Mutations in an antibody Fv modelled against a Megamonas GH25 family lysozyme

The site on this GH25 family lysozyme from Megamonas posed a problem of mixed chemistry. Aromatic and aliphatic side chains lay close to asparagines and acidic residues, so a binder had to cover nonpolar surface while supplying partners for the polar groups. All structures and binding effects described here were computed, and none was measured.

Target sequence: MFITHVNNAVAYNLPYGIYYYAHTAIIDKANWVDKQIKTYLNGQNPPLGIWYDAEDKSMLKNNINVAYMIGNFINRLNELDYNYVGLYSSYNWLTNIIDLNLLADYIPIWSAQYYHENRFKLEYPNHICKIWQYTDHKQIDDMILDCNIYYA

Starting Fv: VH: EVQLLESGPELVRLGASVKVSCKASGYTFTYGKIYWVKQSHGKSLEWIGYIYLYDGRTSYNQKFKGKATLTVDKSSSTAFMHLNSLTSEDSAVYYCARRKLGFYIPPEGIYWGQGTSVTVSS VL: DIVMTQAAPSVPVTPGESVSISCRSSKSLEHFFGTDLLYWFLQRPGQSPQLLIYRAYYRASGVPDRFSGSGSGTAFTLRISKVEAEDVGVYYCMQANEKPYTFGGGTKLDVK

Binder residues carry the prefix H: (heavy chain) or L: (light chain), and target residues have none. Numbering is sequential along each chain rather than by an antibody scheme. Each design was made from the running best, initially the starting Fv, and compared with it.

1. The L:Phe33→Ile variant showed far better predicted binding. In CDR-L1, the phenylalanine had rested against Leu48, Trp51, Ile131 and Tyr150. Isoleucine kept Trp51 and exchanged the others for Tyr84, Val85 and Pro108, which suggested that a compact, branched side chain fitted this hydrophobic patch better than a ring. The mutation was carried forward.

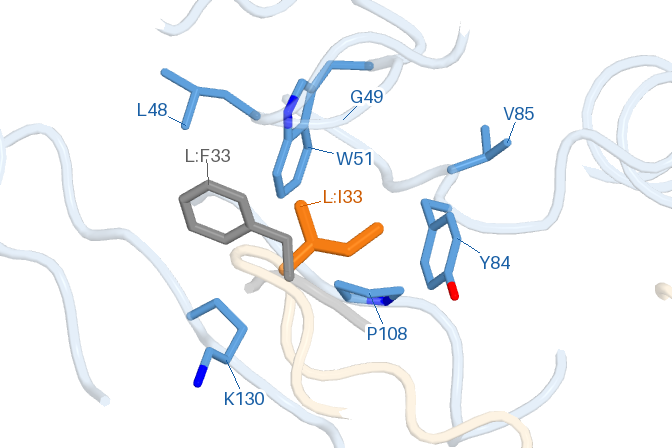
L:Phe33→Ile near Leu48, Trp51, Tyr84, Val85 and Pro108, with the old side chain in gray, the new one in orange and target residues in blue. In every panel, a dashed line is a polar contact in that particular model; the text goes by what most predictions agree on, which may be fewer bonds.

2. After L:Leu37→Arg, the complex was predicted to form less readily. This CDR-L1 leucine lay against Asn83 and Tyr84. Arginine retained both contacts and added a hydrogen bond to Asn83, but contacts with Asn78, Asn72 and Ile131 were lost elsewhere. The new bond may not have repaid the cost of confining a flexible, charged side chain.

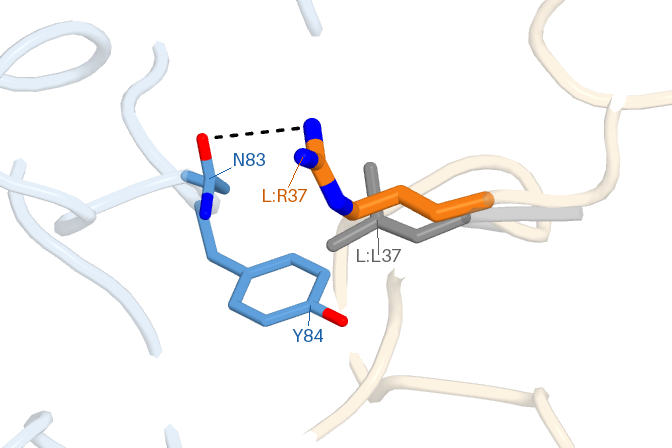
L:Leu37→Arg beside Asn83 and Tyr84.

3. The modelled interaction of the H:Leu101→Phe variant kept about the strength of the running best. Both side chains, in CDR-H3, met Asn75, Asn78 and Glu79. The phenylalanine's backbone gained a hydrogen bond to Glu79, and H:Arg99 formed a salt bridge with Asp81, while H:Lys33 and H:Tyr50 lost hydrogen bonds to those same residues. The exchanges appeared to balance, and leucine was retained.

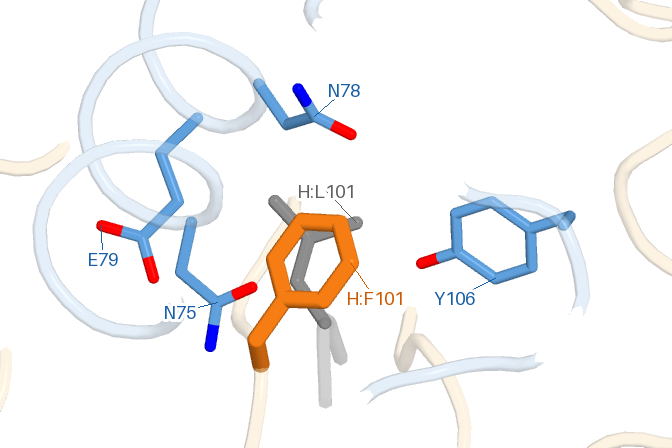
H:Leu101→Phe with Asn75, Asn78 and Glu79.

4. With H:Arg99→Ser and L:Asn97→Ile, the binder was expected to bind far less tightly. The arginine in CDR-H3 had hydrogen-bonded to Asn83, and the asparagine in CDR-L3 to Tyr84. Serine is much shorter than arginine, and the isoleucine side chain cannot hydrogen-bond, so both links were probably lost. The variant could not be placed reliably on the target, and neither mutation could be singled out.

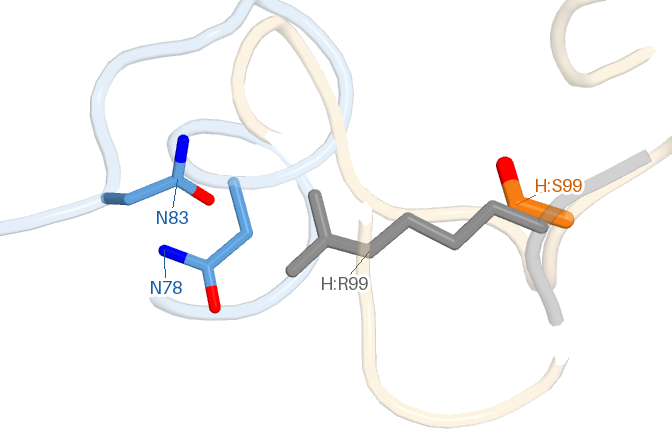
H:Arg99→Ser near Asn78 and Asn83, with the variant laid onto the earlier design's pose.

5. Judged against the running best, L:Phe32→Arg with L:Ile33→Tyr conferred greatly diminished predicted binding. The original CDR-L1 pair had covered Leu48, Ile131, Tyr150, Trp51, Tyr84, Val85 and Pro108. No dependable binding geometry emerged for the variant. Placing a charge against nonpolar surface and returning a ring to L:33 were both plausible causes.

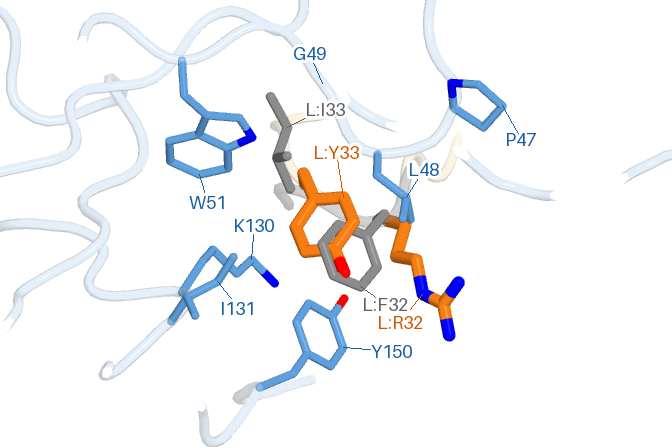
L:Phe32→Arg and L:Ile33→Tyr near Leu48, Trp51, Ile131 and Tyr150.

6. Bearing H:Tyr31→Lys and H:Tyr104→Phe, the binder was predicted to bind with essentially unchanged strength. In CDR-H1, a tyrosine that had only grazed Arg76 and Glu79 gave way to a lysine whose backbone hydrogen-bonded to Arg76. In CDR-H3, phenylalanine kept the contact with Tyr68 and added Leu102. Neither hydroxyl seemed essential, but the pair was not adopted.

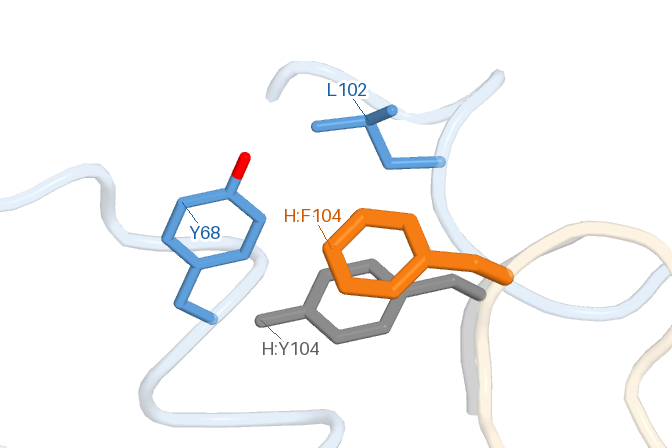
H:Tyr104→Phe beside Tyr68 and Leu102.

7. The H:Phe103→Tyr variant showed roughly unchanged predicted binding. This CDR-H3 phenylalanine had lain against helical Gly71 and Asn72, with a backbone hydrogen bond to Asn75. Tyrosine only brushed Asn72 and Asn75. The contacts did not explain why this looser fit carried no clear cost, and phenylalanine stayed.

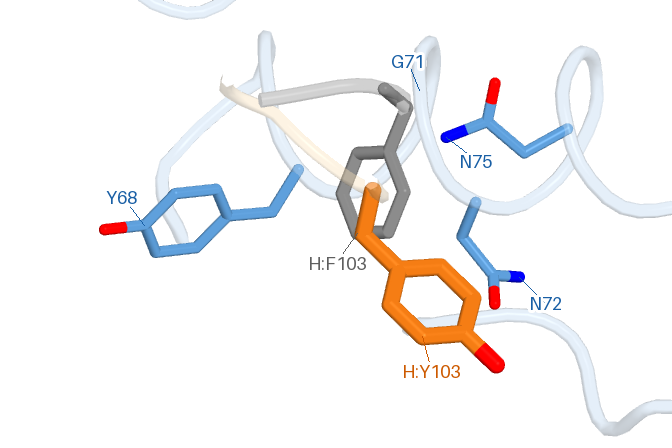
H:Phe103→Tyr with Tyr68, Gly71, Asn72 and Asn75.

8. After H:Glu108→Phe and L:Gly34→Phe, the complex was expected to form less readily. The CDR-H3 glutamate had been marginal to the interface, and its replacement found no lasting partner. The new CDR-L1 ring met Gly49, Trp51, Tyr84, Val85 and Pro108, largely the surface already used by L:Ile33, which lost Tyr84. The neighbours may have competed for space, although the heavy-chain mutation could also have contributed.

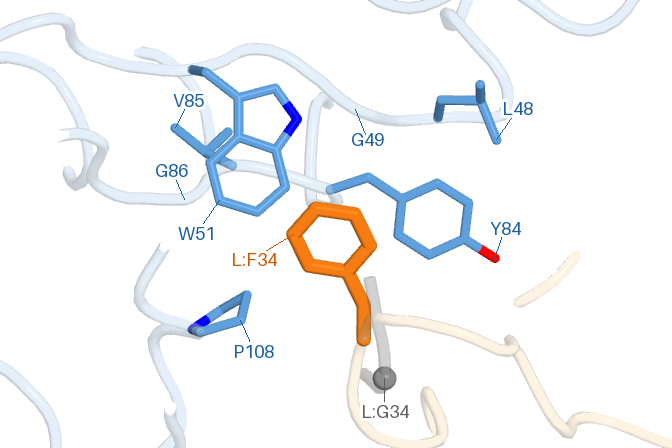
L:Gly34→Phe among Gly49, Trp51, Tyr84, Val85 and Pro108.

9. The computed interaction of the variant with H:Gly32→Met and H:Tyr50→Ile stayed about as strong as that of the running best. The CDR-H1 glycine had lightly touched Glu79, and methionine made no consistent contact. In CDR-H2, isoleucine gave up the tyrosine's hydrogen bond to Asp81, but H:Tyr52 formed one instead and perhaps compensated. Neither mutation was kept.

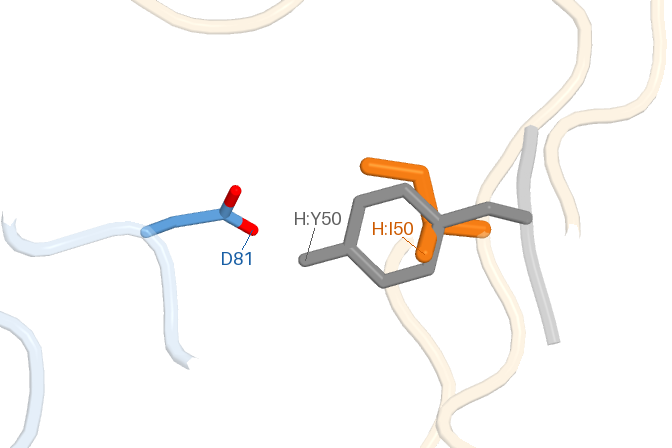
H:Tyr50→Ile beside Asp81.

10. With L:Arg55→Phe and L:Tyr58→Phe, the binder was expected to bind less tightly. Both CDR-L2 positions remained against Tyr106, but the hydrogen bond from L:Arg55 to Asn78 disappeared. That loss was the most evident explanation, though the removal of the L:Tyr58 hydroxyl was not tested separately.

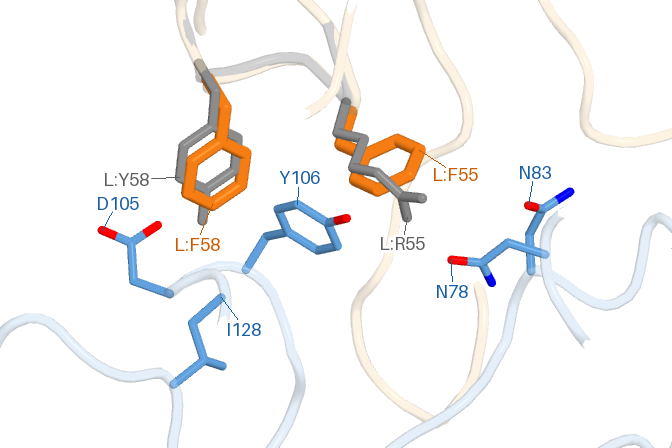
L:Arg55→Phe and L:Tyr58→Phe near Asn78, Asp105 and Tyr106.

11. Relative to the running best, H:Gly102→Arg with L:Tyr58→Arg conferred diminished predicted binding. In CDR-H3, a faint contact with Asn75 became a backbone hydrogen bond. L:Arg58 kept the contact with Tyr106 and added a salt bridge to Asp105. However, H:Leu101 lost Asn78, H:Phe103 lost Asn72 and L:Phe32 lost Ile131, so the polar gains may have come at the expense of fit elsewhere.

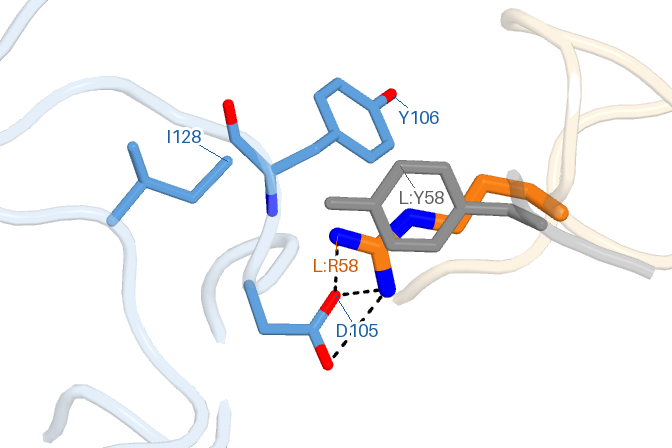
L:Tyr58→Arg beside Asp105 and Tyr106.

12. Bearing H:Tyr104→Val and L:Gly34→Glu, the binder was predicted to bind less strongly. Valine kept the contact with Tyr68 and added Leu102. Glutamate, replacing a glycine that had just reached Lys130, lay against Tyr84 and Pro108, nonpolar surroundings that generally suit a carboxylate poorly. As in design 8, filling L:34 accompanied a predicted loss, but again a second mutation was present.

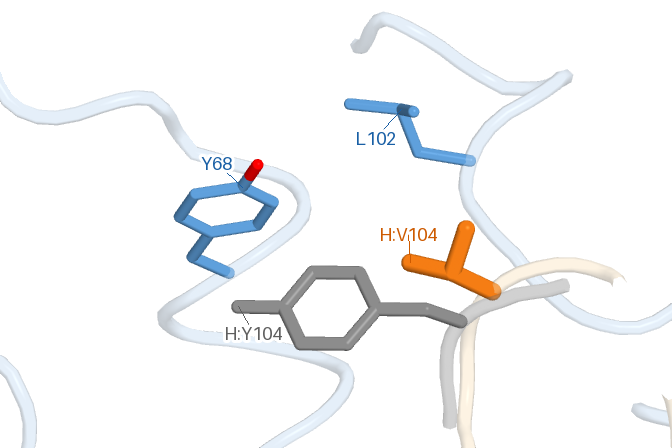
H:Tyr104→Val with Tyr68 and Leu102.

13. The variant with H:Ile105→Asn and L:Phe32→Pro showed better predicted binding. The CDR-H3 position remained peripheral, trading a glancing contact with Leu102 for similar ones with Ala104 and Asp105. Proline kept Leu48 and the backbone hydrogen bond to Tyr150, but gave up the ring's packing against Ile131 and Tyr150. Proline may have stiffened CDR-L1, or asparagine may have suited an exposed position; the contacts alone did not account for the gain. Both mutations were carried forward.

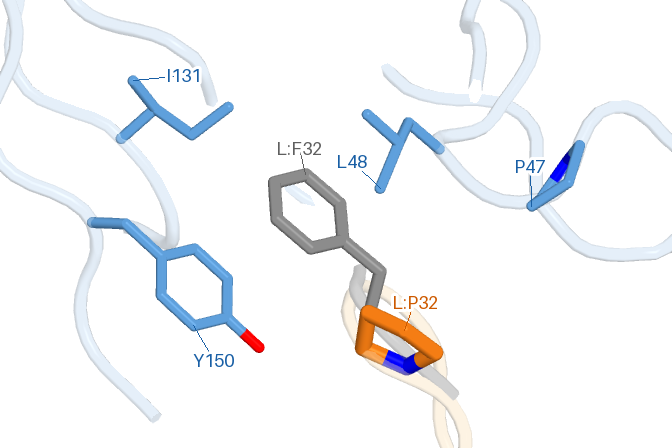
L:Phe32→Pro near Leu48, Ile131 and Tyr150.

14. After H:Tyr31→Lys and H:Phe103→Tyr, the complex was predicted to form less readily. H:Tyr31 now lay against Ala30 and Arg76, and lysine exchanged that packing for a backbone hydrogen bond to Arg76. H:Tyr103 kept Tyr68 and Gly71 but lost Asn72. Each mutation had appeared in an earlier neutral design, so the cost may have depended on the closer packing both original residues had since acquired.

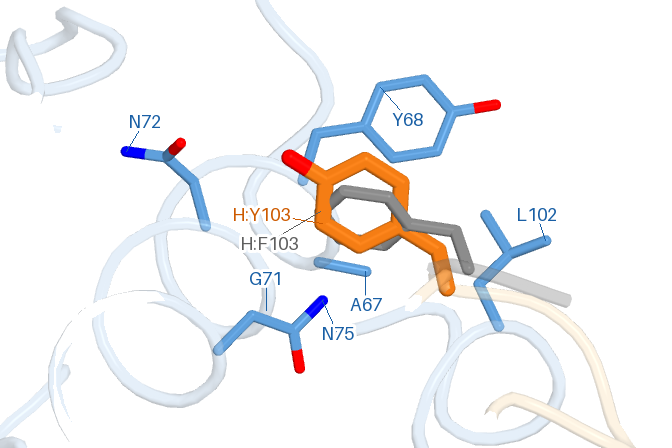
H:Phe103→Tyr with Tyr68, Gly71 and Asn72.

15. The modelled interaction of the variant with H:Tyr52→Phe and H:Asp55→Glu gained strength over the running best. In CDR-H2, phenylalanine preserved the contact with Leu80, whereas glutamate lost the aspartate's salt bridge to Lys38 and approached the like-charged Asp34. Elsewhere, H:Arg57 moved away from the similarly charged Lys38, H:Tyr31 gained a backbone hydrogen bond to Arg76, and H:Arg99 lost its bond to Asn83. These mixed changes offered no clear explanation. Both mutations were carried forward.

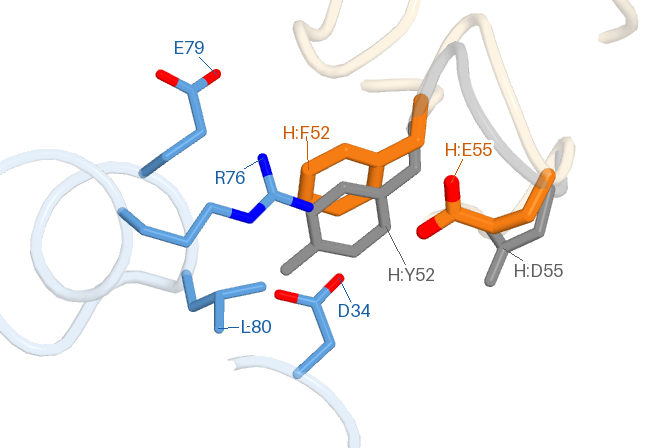
H:Tyr52→Phe and H:Asp55→Glu near Asp34 and Leu80, with the old binder laid onto the new pose.

16. With H:Phe103→Tyr alone, the binder was expected to bind less tightly. Close packing against Tyr68, Gly71 and Asn72 gave way to light contact with Gly71, Asn75 and Leu102. The hydroxyl seemed to hinder the ring's seating on the helix. This may have mattered more here than in design 7, where the phenylalanine had not been resting on Tyr68.

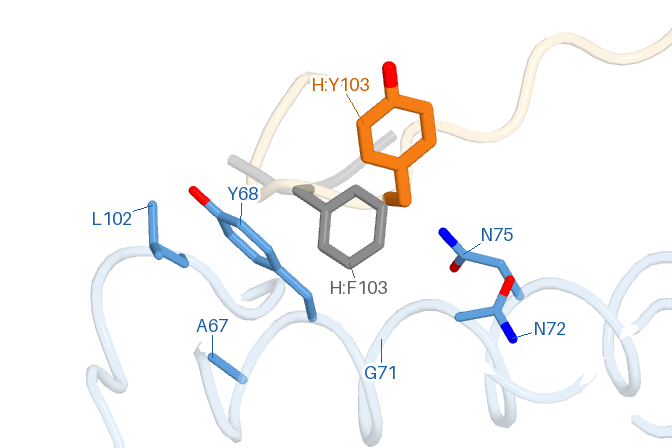
H:Phe103→Tyr among Tyr68, Gly71, Asn72, Asn75 and Leu102.

17. Judged against the running best, L:Leu37→Arg conferred diminished predicted binding. Arginine hydrogen-bonded to Asn83 as in design 2, and this time lost the contact with Tyr84. The agreement between two backgrounds suggested that a nonpolar side chain served this position better than the added hydrogen bond.

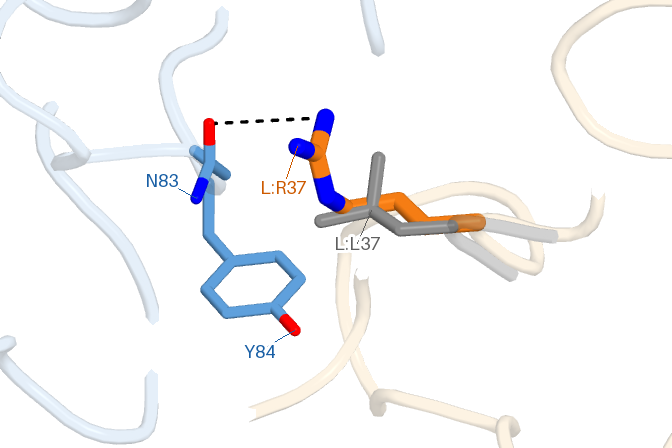
L:Leu37→Arg next to Asn83 and Tyr84.

The best design overall was design 15, which carried L:Phe33→Ile, L:Phe32→Pro, H:Ile105→Asn, H:Tyr52→Phe and H:Asp55→Glu. It was predicted to bind far better than the starting Fv, with moderate confidence in the modelled interface.

Final Fv: VH: EVQLLESGPELVRLGASVKVSCKASGYTFTYGKIYWVKQSHGKSLEWIGYIFLYEGRTSYNQKFKGKATLTVDKSSSTAFMHLNSLTSEDSAVYYCARRKLGFYNPPEGIYWGQGTSVTVSS VL: DIVMTQAAPSVPVTPGESVSISCRSSKSLEHPIGTDLLYWFLQRPGQSPQLLIYRAYYRASGVPDRFSGSGSGTAFTLRISKVEAEDVGVYYCMQANEKPYTFGGGTKLDVK

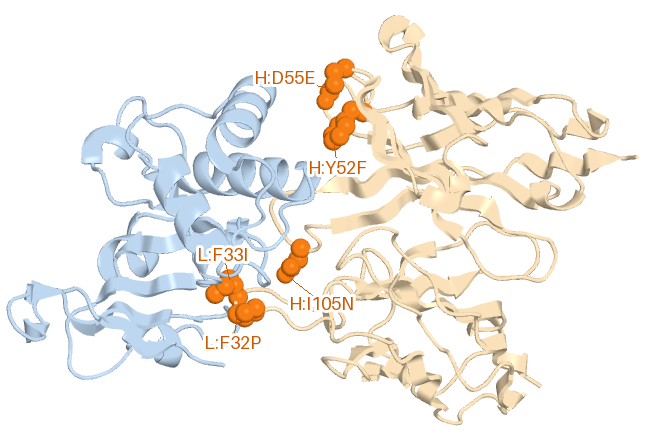
The final complex, with the target in pale blue, the binder in pale orange and side chains that differ from the start as orange spheres.

The predictions favored nonpolar side chains of the appropriate size at the hydrophobic contacts. Single mutations gave the clearest evidence: isoleucine at L:33, finally against Leu48, Trp51 and Pro108; leucine at L:37 against Asn83 and Tyr84; and phenylalanine at H:103 along Tyr68, Gly71 and Asn72. H:101 accepted leucine or phenylalanine. Proline at L:32, asparagine at H:105, phenylalanine at H:52 and glutamate at H:55 were favored only as members of pairs.

Around these contacts, the best model supplied hydrogen-bonding and charged partners. Asp81 was engaged by H:Lys33, H:Tyr50, L:Lys99 and L:Tyr101, Asn78 by L:Arg55, and Tyr84 by L:Asn97, while L:Tyr54, L:Arg55 and L:Tyr58 covered Tyr106.

The predictions argued against arginine at L:37 and tyrosine at H:103. On the weaker evidence of paired mutations, they also disfavored filling L:Gly34, combining charge at L:32 with a ring at L:33, and replacing H:Arg99, L:Asn97, L:Arg55 or L:Tyr58. An added hydrogen bond or salt bridge was not in itself enough to improve predicted binding.